# Binder variants against 4'-phosphopantetheinyl transferase

The target was 4'-phosphopantetheinyl transferase.

Target sequence: MLVRLSHPDGVVVGWRTVPETAGSGRTAEARVAGRHLLREALSLLGVADTGIRQRCEVCGGVDHGPLRSDDAAISVAYAPGVVVAAAAHARAIGIDVERDAGTLPGLDALFAPSPPPDAGGWTAIEAALKADGRGLRVDPATVVVADGRARVPDNDRTIAVHRVTGPAGYVVSLAIDPA

Starting minibinder sequence: NVEFDLSKYSEDTRKKFEDLIRFGKKKQDDMGLTDEEFKDLLRPLAERLAKKNPVYKELLEEI

Structure prediction before any mutation:
């Protein structure tokens, strides 16, 4: 399922259910579905070359590491039973998905002494950190998400954050660092 | 695949470490990280948590 969001930079976002396997979201089947979703999203975005490359920035391997498109920003995320993907004419994007189980184990420790976010708030922080590009090297407790925007330490750009409709039982957030 | 032997810890301590390891494993899965990259992700998380709760210093020794 893919939808175009109303956004100045042009954004396509979507999801697909996949077989749920033993607590893992990033199965071989889910990875194939994710790449297919990304190519479809790039096509809907109007990108002529829907090629997707993968290379680990540490070891140079091509079987893991971030996915890249030459002509658009892309992001993919996995949870057991679902893959989510997005493409945009933006400087960077991030997408994240979690099962909507209310509280997530371990977040109370990560955010102490502050109350932890729920699953929706967590996906917003994770998506923003993916768009920022540093991931969990940034302390997630220092990220402020308010009024559809994320402020990340040591980043002077404003990252837009959206809750996106996903399949029932999941929460999905999309972050956009505009062009 | 990185495995941890947490059998020497109390049930309460083991659950805390397992929660953090599970978050790291999800991130490893999402990003396709190698086992060494997984350890390099988990170490700063454990260091930050150890400032709030010293029990996490013991997890650093397992990484």
């Amino acid at each position: 399922m893919l939808v175009r969001l109303s956004h100045p930079d042009g954004v396509v976002v979507g999801w697909r259910t996949v077989p749920e396997t033993a607590g893992s979201g990033r199965t071989a089947e889910a990875r194939v579905a994710g790449r297919h979703l990304l190519r479809e999203a790039l096509s809907l975005l109007g990108v002529a070359d829907t090629g997707i490359r993968q290379r680990c920035e540490v070891c140079g391997g091509v079987d893991h590491g971030p996915l890249r498109s030459d002509d658009a920003a892309i992001s993919v995320a996995y949870a057991p039973g679902v893959v989510v993907a997005a493409a945009a004419h933006a400087r960077a994007i991030g997408i994240d998905v979690e099962r909507d189980a209310g509280t997530l184990p371990g977040l109370d420790a990560l955010f102490a002494p502050s109350p932890p976010p729920d699953a929706g708030g967590w996906t917003a922080i994770e998506a923003a950190l993916k768009a920022d590009g540093r991931g969990l090297r940034v302390d997630p407790a220092t990220v402020v998400v308010a009024d559809g925007r994320a402020r990340v330490p040591d980043n002077d750009r404003t990252i837009a954050v959206h809750r996106v409709t996903g399949p029932a039982g999941y929460v999905v957030s999309l972050a956009i660092d505009p062009a | 695949n990185v495995e941890f032997d947490l059998s020497k810890y109390s049930e309460d301590t083991r659950k805390k470490f397992e929660d953090l390891i599970r978050f790291g494993k999800k991130k490893q899965d999402d990003m396709g990280l190698t086992d060494e990259e997984f350890k390099d992700l988990l170490r700063p998380l454990a260091e930050r948590l150890a400032k709030k709760n010293p029990v996490y210093k013991e997890l650093l020794e397992e990484i």

All structures and outcomes here were computed predictions rather than measurements, and real binding may differ.

## Step 1: P44I

Pro44, in the binder's second helix, had no consistent contact with the target. Replacing it with isoleucine was predicted to boost binding greatly, and this variant became the parent, the design on which further edits were built. Ile44 only grazed target Leu136 and Arg137, while binder Asp29 shifted from target Arg26 to Ser24 and Gly25. With so little new contact at the site, the likely benefit was a more regular helix, since proline lacks the amide hydrogen that helical bonding needs.

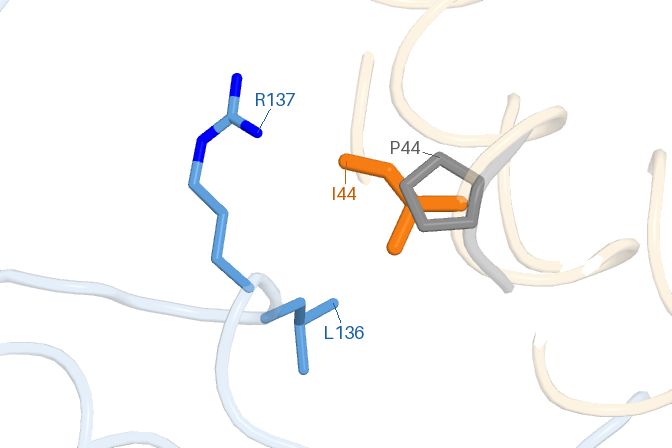
P44I beside target Leu136 and Arg137, with the old side chain in gray, the new one in orange and target residues in blue. In every panel, a dashed line is a polar contact in that particular model; the discussion ignores those that don't recur across predictions.

## Step 2: M31Y

At the end of the binder's first helix, Met31 brushed target Arg26. Tyrosine left predicted binding about the same, and the parent was retained. Tyr31 rested against target Lys130, and binder Asp19 gained contacts with target Pro105 and Gly106, but the salt bridge from binder Lys26 to target Glu98 was among the losses. These changes may have offset each other.

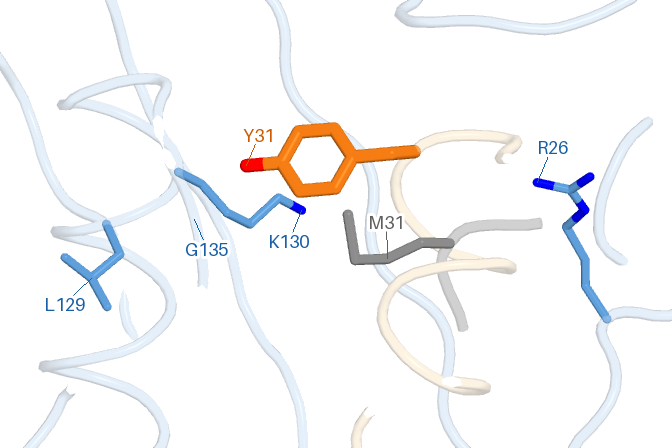
M31Y with target Arg26, Leu129, Lys130 and Gly135.

## Step 3: F23Y

Phe23, in the binder's first helix, nestled against target Leu107, Leu110, Trp122 and Leu136. The change to tyrosine was predicted to diminish binding sharply and was dropped. Tyr23 kept these neighbors except Leu136, which also lost contact with binder Lys27. Tyrosine adds only a hydroxyl, so the probable cost was placing a polar group in a hydrophobic patch without a partner to replace its bonds to water.

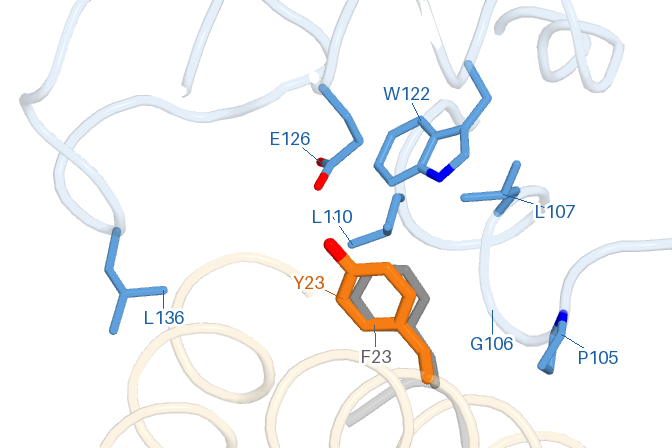
F23Y among target residues including Leu107, Leu110, Trp122 and Leu136.

## Step 4: R48Y

From the second helix, binder Arg48 hydrogen-bonded to the backbone of target Leu136 and Arg137 and lay against Asp139. Tyrosine here was predicted to diminish binding greatly, so arginine stayed. The variant could not be placed reliably on the target, leaving its contacts unknown. A rigid ring may have fitted poorly against a loop that a flexible arginine could follow.

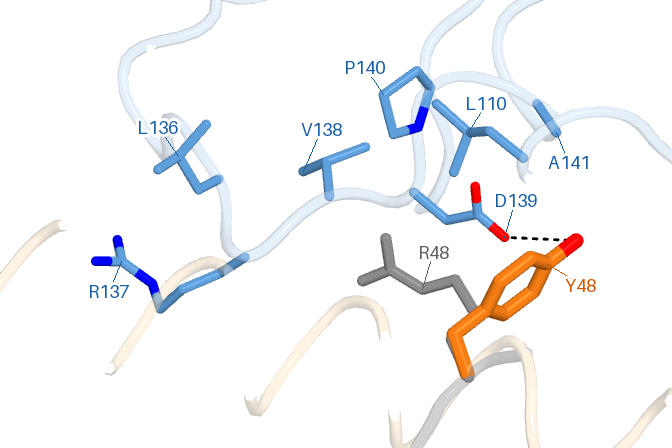
R48Y with target Leu110 and the stretch from Leu136 to Ala141.

## Step 5: M31I

Binder Met31, in light contact with target Arg26, was replaced with isoleucine. Predicted binding held steady, and the parent stood. Ile31 made the same glancing contact, suggesting that neither hydrophobic side chain was buried enough for its shape to matter.

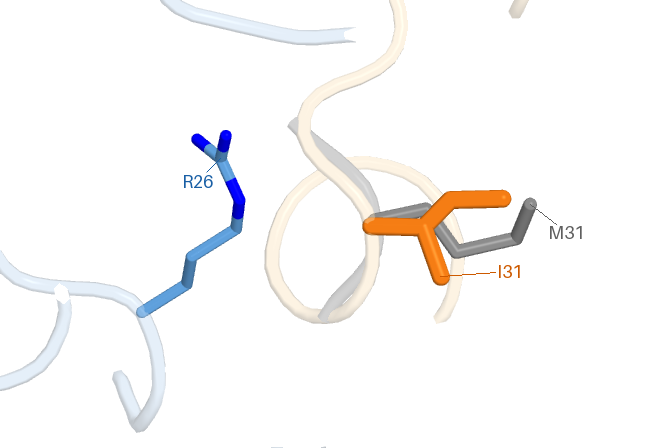
M31I beside target Arg26.

## Step 6: M31Q, T34H and L49W

In the parent, Met31 skimmed target Arg26, the loop residue Thr34 met target His64, and Leu49 in the second helix covered target Ala109 and Leu110. Together, the replacements were predicted to diminish binding severely, and none was kept. Gln31 grazed target Gly65 and Pro66, His34 lay against target Cys56, Val58 and Cys59, and Trp49 retained only Leu110. The bulky tryptophan may have displaced the binder, but its effect could not be separated from the others.

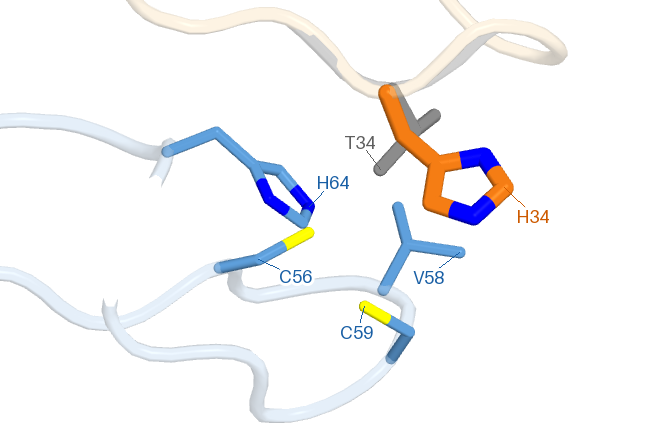
T34H with target Cys56, Val58, Cys59 and His64, the old binder superimposed on the new pose.

## Step 7: G32D

Gly32, in the loop after the binder's first helix, lightly touched target Arg26 and His64. Aspartate was predicted to diminish binding and was set aside. Asp32 nevertheless pressed against both residues, formed a salt bridge with target Arg31 and hydrogen-bonded to target Gln54. These local gains did not explain the result. The turn may have needed glycine's backbone freedom, and binder Phe23 also lost contact with target Leu107.

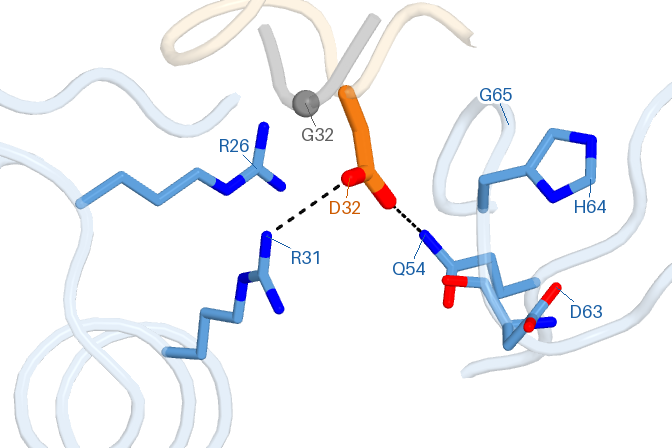
G32D among target residues including Arg26, Arg31, Gln54 and His64.

## Step 8: D12E

Asp12, early in the binder's first helix, made no lasting contact with the target. Lengthening it to glutamate had no clear effect on predicted binding, and the edit was not carried forward. Glu12 also stayed off the interface and bore the same charge, which probably explained the indifference.

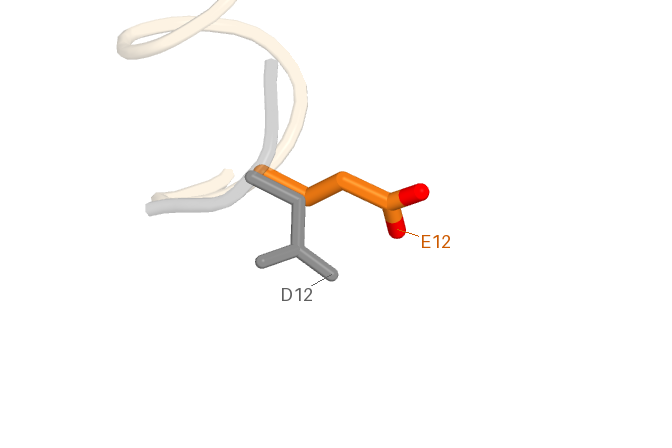
D12E, with no target residue near enough to be drawn.

## Step 9: R22D, D29E and K52L

In the binder's first helix, Arg22 leaned on target Pro105, and Asp29 hydrogen-bonded to target Ser24 and the Gly25 backbone. In the second, Lys52 bonded to the backbone of target Ala109, Leu110 and Ala112. The combination was predicted to diminish binding greatly and was discarded. No dependable bound arrangement emerged. Leucine could not have supplied lysine's side-chain hydrogen bonds, although the charge reversal at position 22 or the longer acid at 29 may also have contributed.

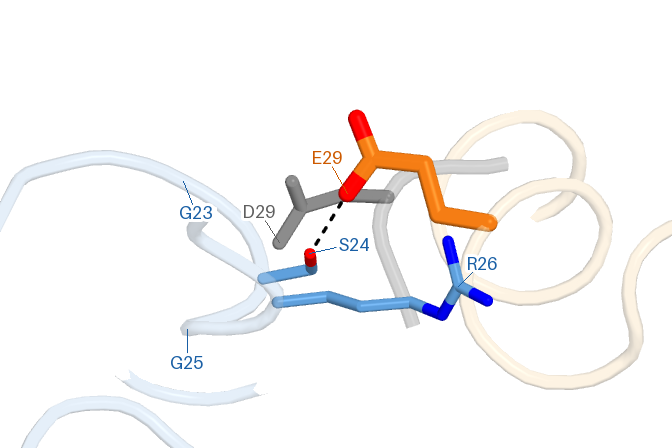
D29E beside target Gly23, Ser24, Gly25 and Arg26.

## Step 10: D30Q

Binder Asp30, near the end of the first helix, held its negative charge close to that of target Glu98. Glutamine was predicted to boost binding, and the variant became the parent. Gln30 hydrogen-bonded to Glu98. The neutral amide most likely helped by turning a repulsion into a favorable polar contact.

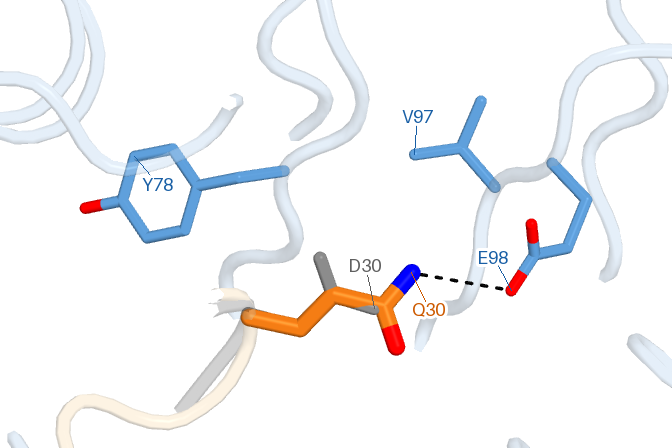
D30Q with target Tyr78, Val97 and Glu98.

## Step 11: L49A

Binder Leu49, which lay across target Ala109 and Leu110, was trimmed to alanine. Binding was predicted to stay much the same, so the parent kept leucine. Ala49 reached only Ala109, but binder Leu20 now met target Leu110 and binder Lys26 met target Leu104. This added packing from the first helix may have compensated for the smaller side chain.

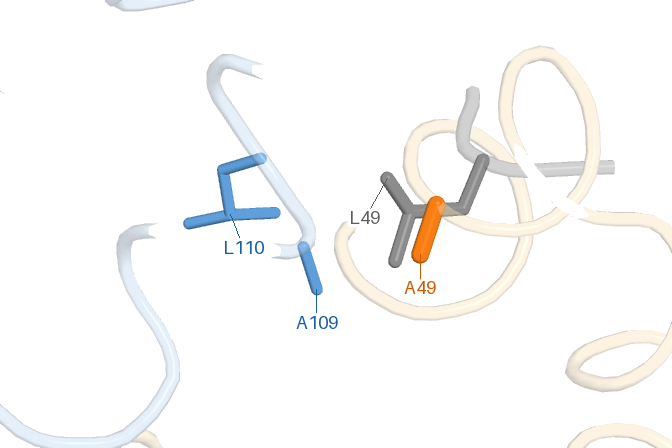
L49A beside target Ala109 and Leu110.

## Step 12: L20I, Q30Y and G32I

Binder Leu20 brushed target Leu110, Gln30 bonded to target Glu98, and Gly32 grazed target Arg26 and His64. This set was predicted to diminish binding steeply and went no further. Ile20 made faint contact with target Gly106 and Ala109, Tyr30 lay along target Tyr78, Ala79 and Pro80, and Ile32 met target Gly25, Arg31 and Tyr78. Losing the Glu98 bond and putting a branched residue in the glycine turn were both plausible causes, though neither was isolated.

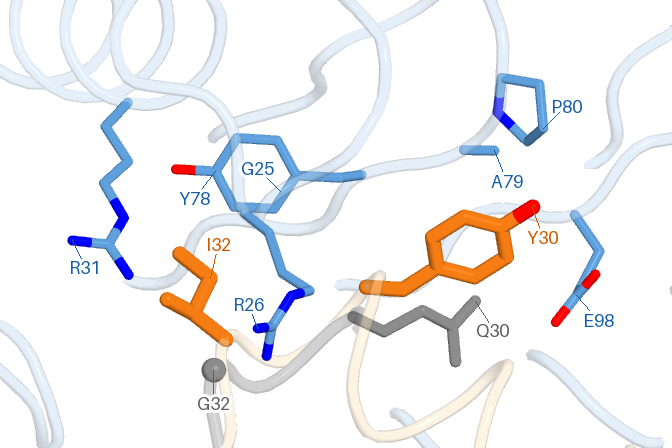
Q30Y and G32I among target residues including Gly25, Arg31, Tyr78, Pro80 and Glu98.

## Step 13: R48T

Binder Arg48, still bonded to the backbone of target Leu136 and Arg137 and touching Asp139, was replaced with threonine. The edit was predicted to diminish binding, and the parent was unchanged. Thr48 kept the Leu136 bond and the Asp139 contact but not the bond to Arg137. Farther away, binder Asp29 let go of target Ser24. In this setting, the shorter side chain may have reached the loop only by shifting the binder.

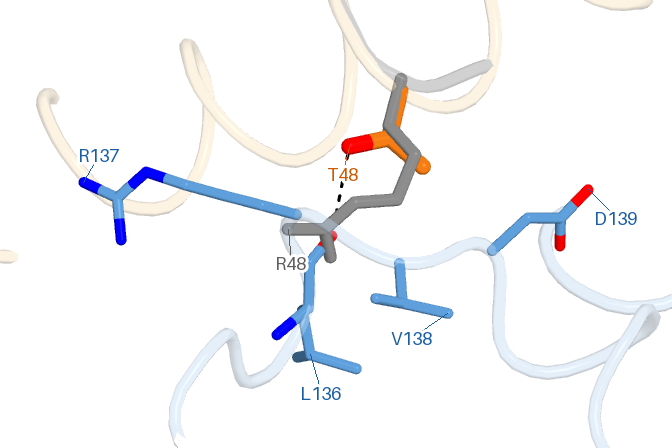
R48T with target Leu136 through Asp139, the old binder superimposed on the new pose.

## Step 14: E11P, R48T and L49A

Glu11, at the start of the binder's first helix, had no regular target partner. Binder Arg48 engaged target Leu136, Arg137 and Asp139, and Leu49 covered target Ala109 and Leu110. Jointly, the replacements were predicted to boost binding, and all three passed into the parent.

Pro11 remained off the interface, Thr48 sat against target Leu110 and Asp139, and Ala49 touched target Ala109. Binder Leu20 and Lys26 gained the packing seen in step 11. Since R48T alone had been unfavorable and L49A neutral, the effect seemed to depend on context. Shrinking both neighbors may have let the helix settle differently, or proline may have suited the start of a helix, but E11P was never tested alone.

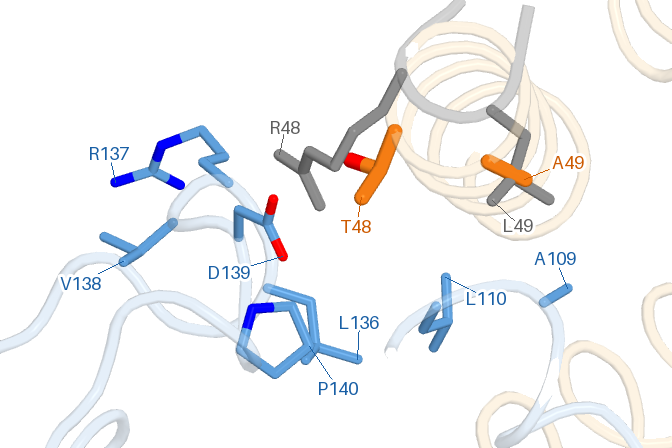
R48T and L49A with target Ala109, Leu110 and Leu136 through Pro140.

## Step 15: D29S, I44S and A49I

Binder Asp29 bonded to target Ser24 and Gly25, Ile44 now rested on target Arg137, and Ala49 met target Ala109. Replacing all three was predicted to diminish binding greatly, and the variant was rejected. Ser29 and Ser44 only skimmed their target loops. Ile49 reached both Ala109 and Leu110 of the target, while binder Leu20 and Thr48 lost Leu110. Lost hydrogen bonds, reduced packing and crowding at position 49 could each have played a part.

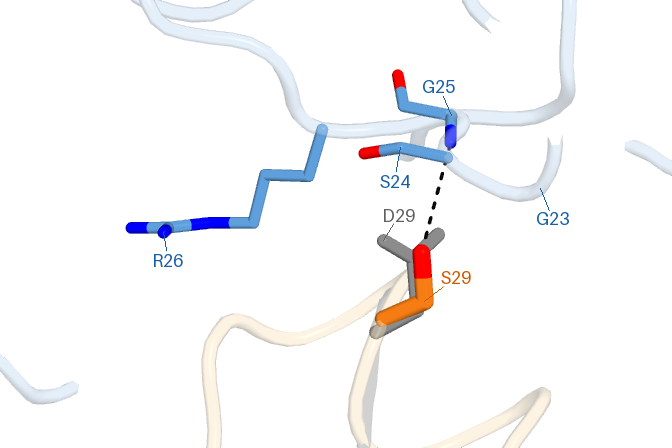
D29S beside target Gly23, Ser24, Gly25 and Arg26.

## Step 16: K27I

Lys27, in the binder's first helix, formed a salt bridge with target Glu126. With isoleucine, predicted binding was essentially unchanged, and lysine was retained. Ile27 brushed target Leu136, and binder Phe23 regained target Leu110. Either the salt bridge was worth little, as is common near solvent, or the added packing balanced its loss.

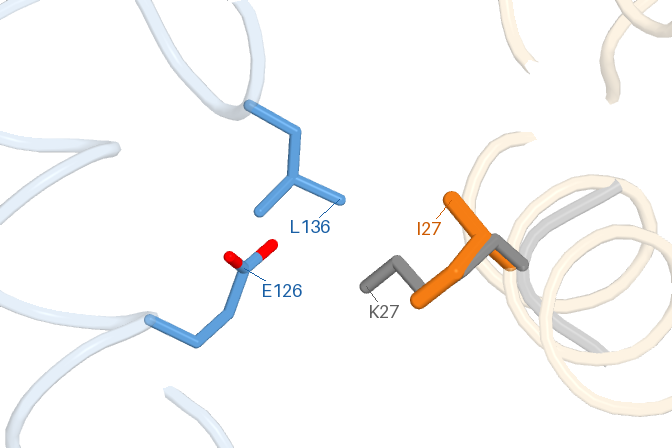
K27I with target Glu126 and Leu136.

## Step 17: K52Y

Binder Lys52 bonded to the backbone of target Leu110, lay against that residue and Ala112, and formed a salt bridge with target Asp139. Tyrosine was predicted to diminish binding sharply and was not adopted. The variant's placement was too uncertain to assign contacts. Lysine's slender, positively charged side chain probably suited the free carbonyls at the end of the target helix and the nearby acid in a way a neutral ring could not.

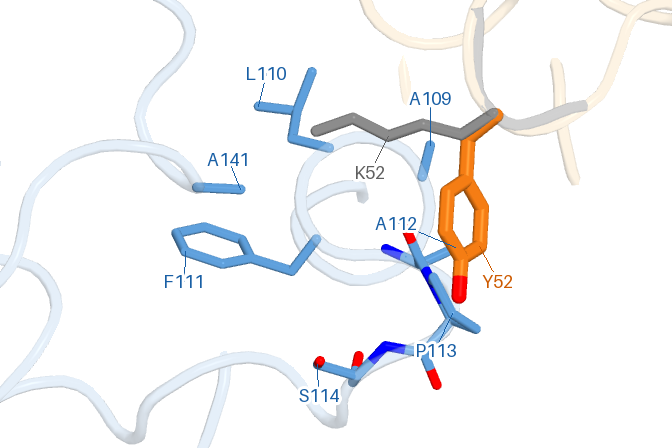
K52Y with target Ala109 through Ser114 and Ala141, the variant superimposed on the parent's pose.

## Step 18: M31Y

In this parent, binder Met31 lightly touched target Arg26, His64 and Gly65. Tyrosine again made little difference to predicted binding, and methionine stayed. Tyr31 hydrogen-bonded to target Glu126, and binder Lys27 gained a salt bridge with target Glu98. The ring had found a different partner in step 2, suggesting an edge position with several roughly equivalent options.

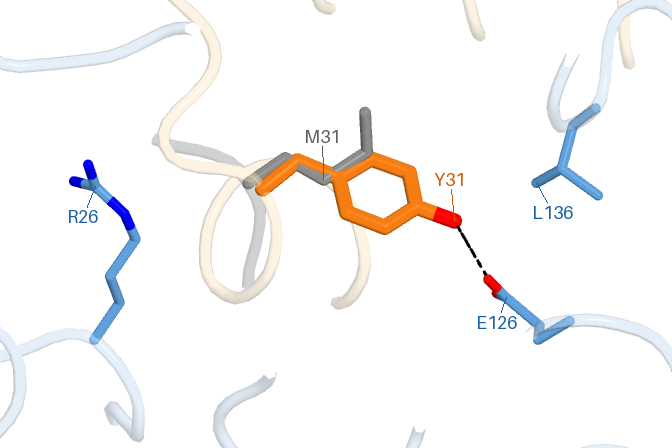
M31Y with target Arg26, Glu126 and Leu136.

## The design with E11P, D30Q, P44I, R48T and L49A

The best design overall came from step 14. It was predicted to bind far better than the starting sequence, and its interface was modelled with confidence.

Final sequence: NVEFDLSKYSPDTRKKFEDLIRFGKKKQDQMGLTDEEFKDLLRILAETAAKKNPVYKELLEEI

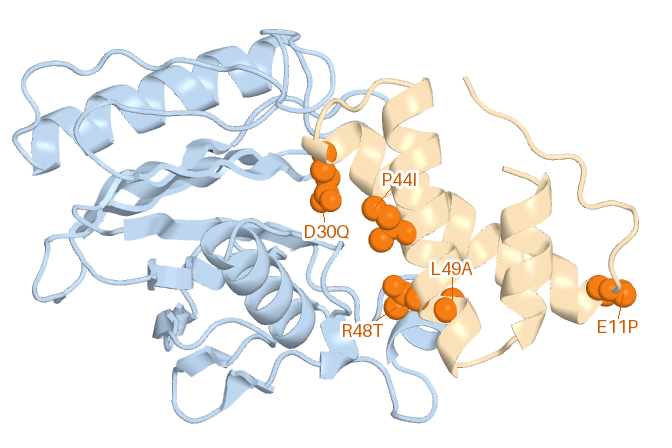
The whole final complex, with the target in pale blue, the binder in pale orange and the side chains that differ from the start as orange spheres.

The predictions favored a hydrophobic center, with binder Phe23 against target Leu107 and Trp122, binder Leu20 and Leu45 against target Leu110, and binder Leu41 against target Leu136. Of these, only Phe23 was tested alone, and even an added hydroxyl was costly. The binder's second helix did best with isoleucine rather than proline at 44, and with small residues at 48 and 49, a pairing tested only alongside Pro11.

Around that center, the predictions favored a neutral hydrogen-bond donor at binder position 30, facing target Glu98, and lysine at 52, between the target's Leu110 backbone and Asp139. Binder Asp29 held target Ser24 and Gly25, though its contribution was never isolated. Binder positions 12, 27 and 31 tolerated the single replacements tried.

The modelled results argued against an acid at binder position 30, tyrosine at 23, 48 or 52, and giving up glycine at 32, where extra contacts came with weaker predicted binding.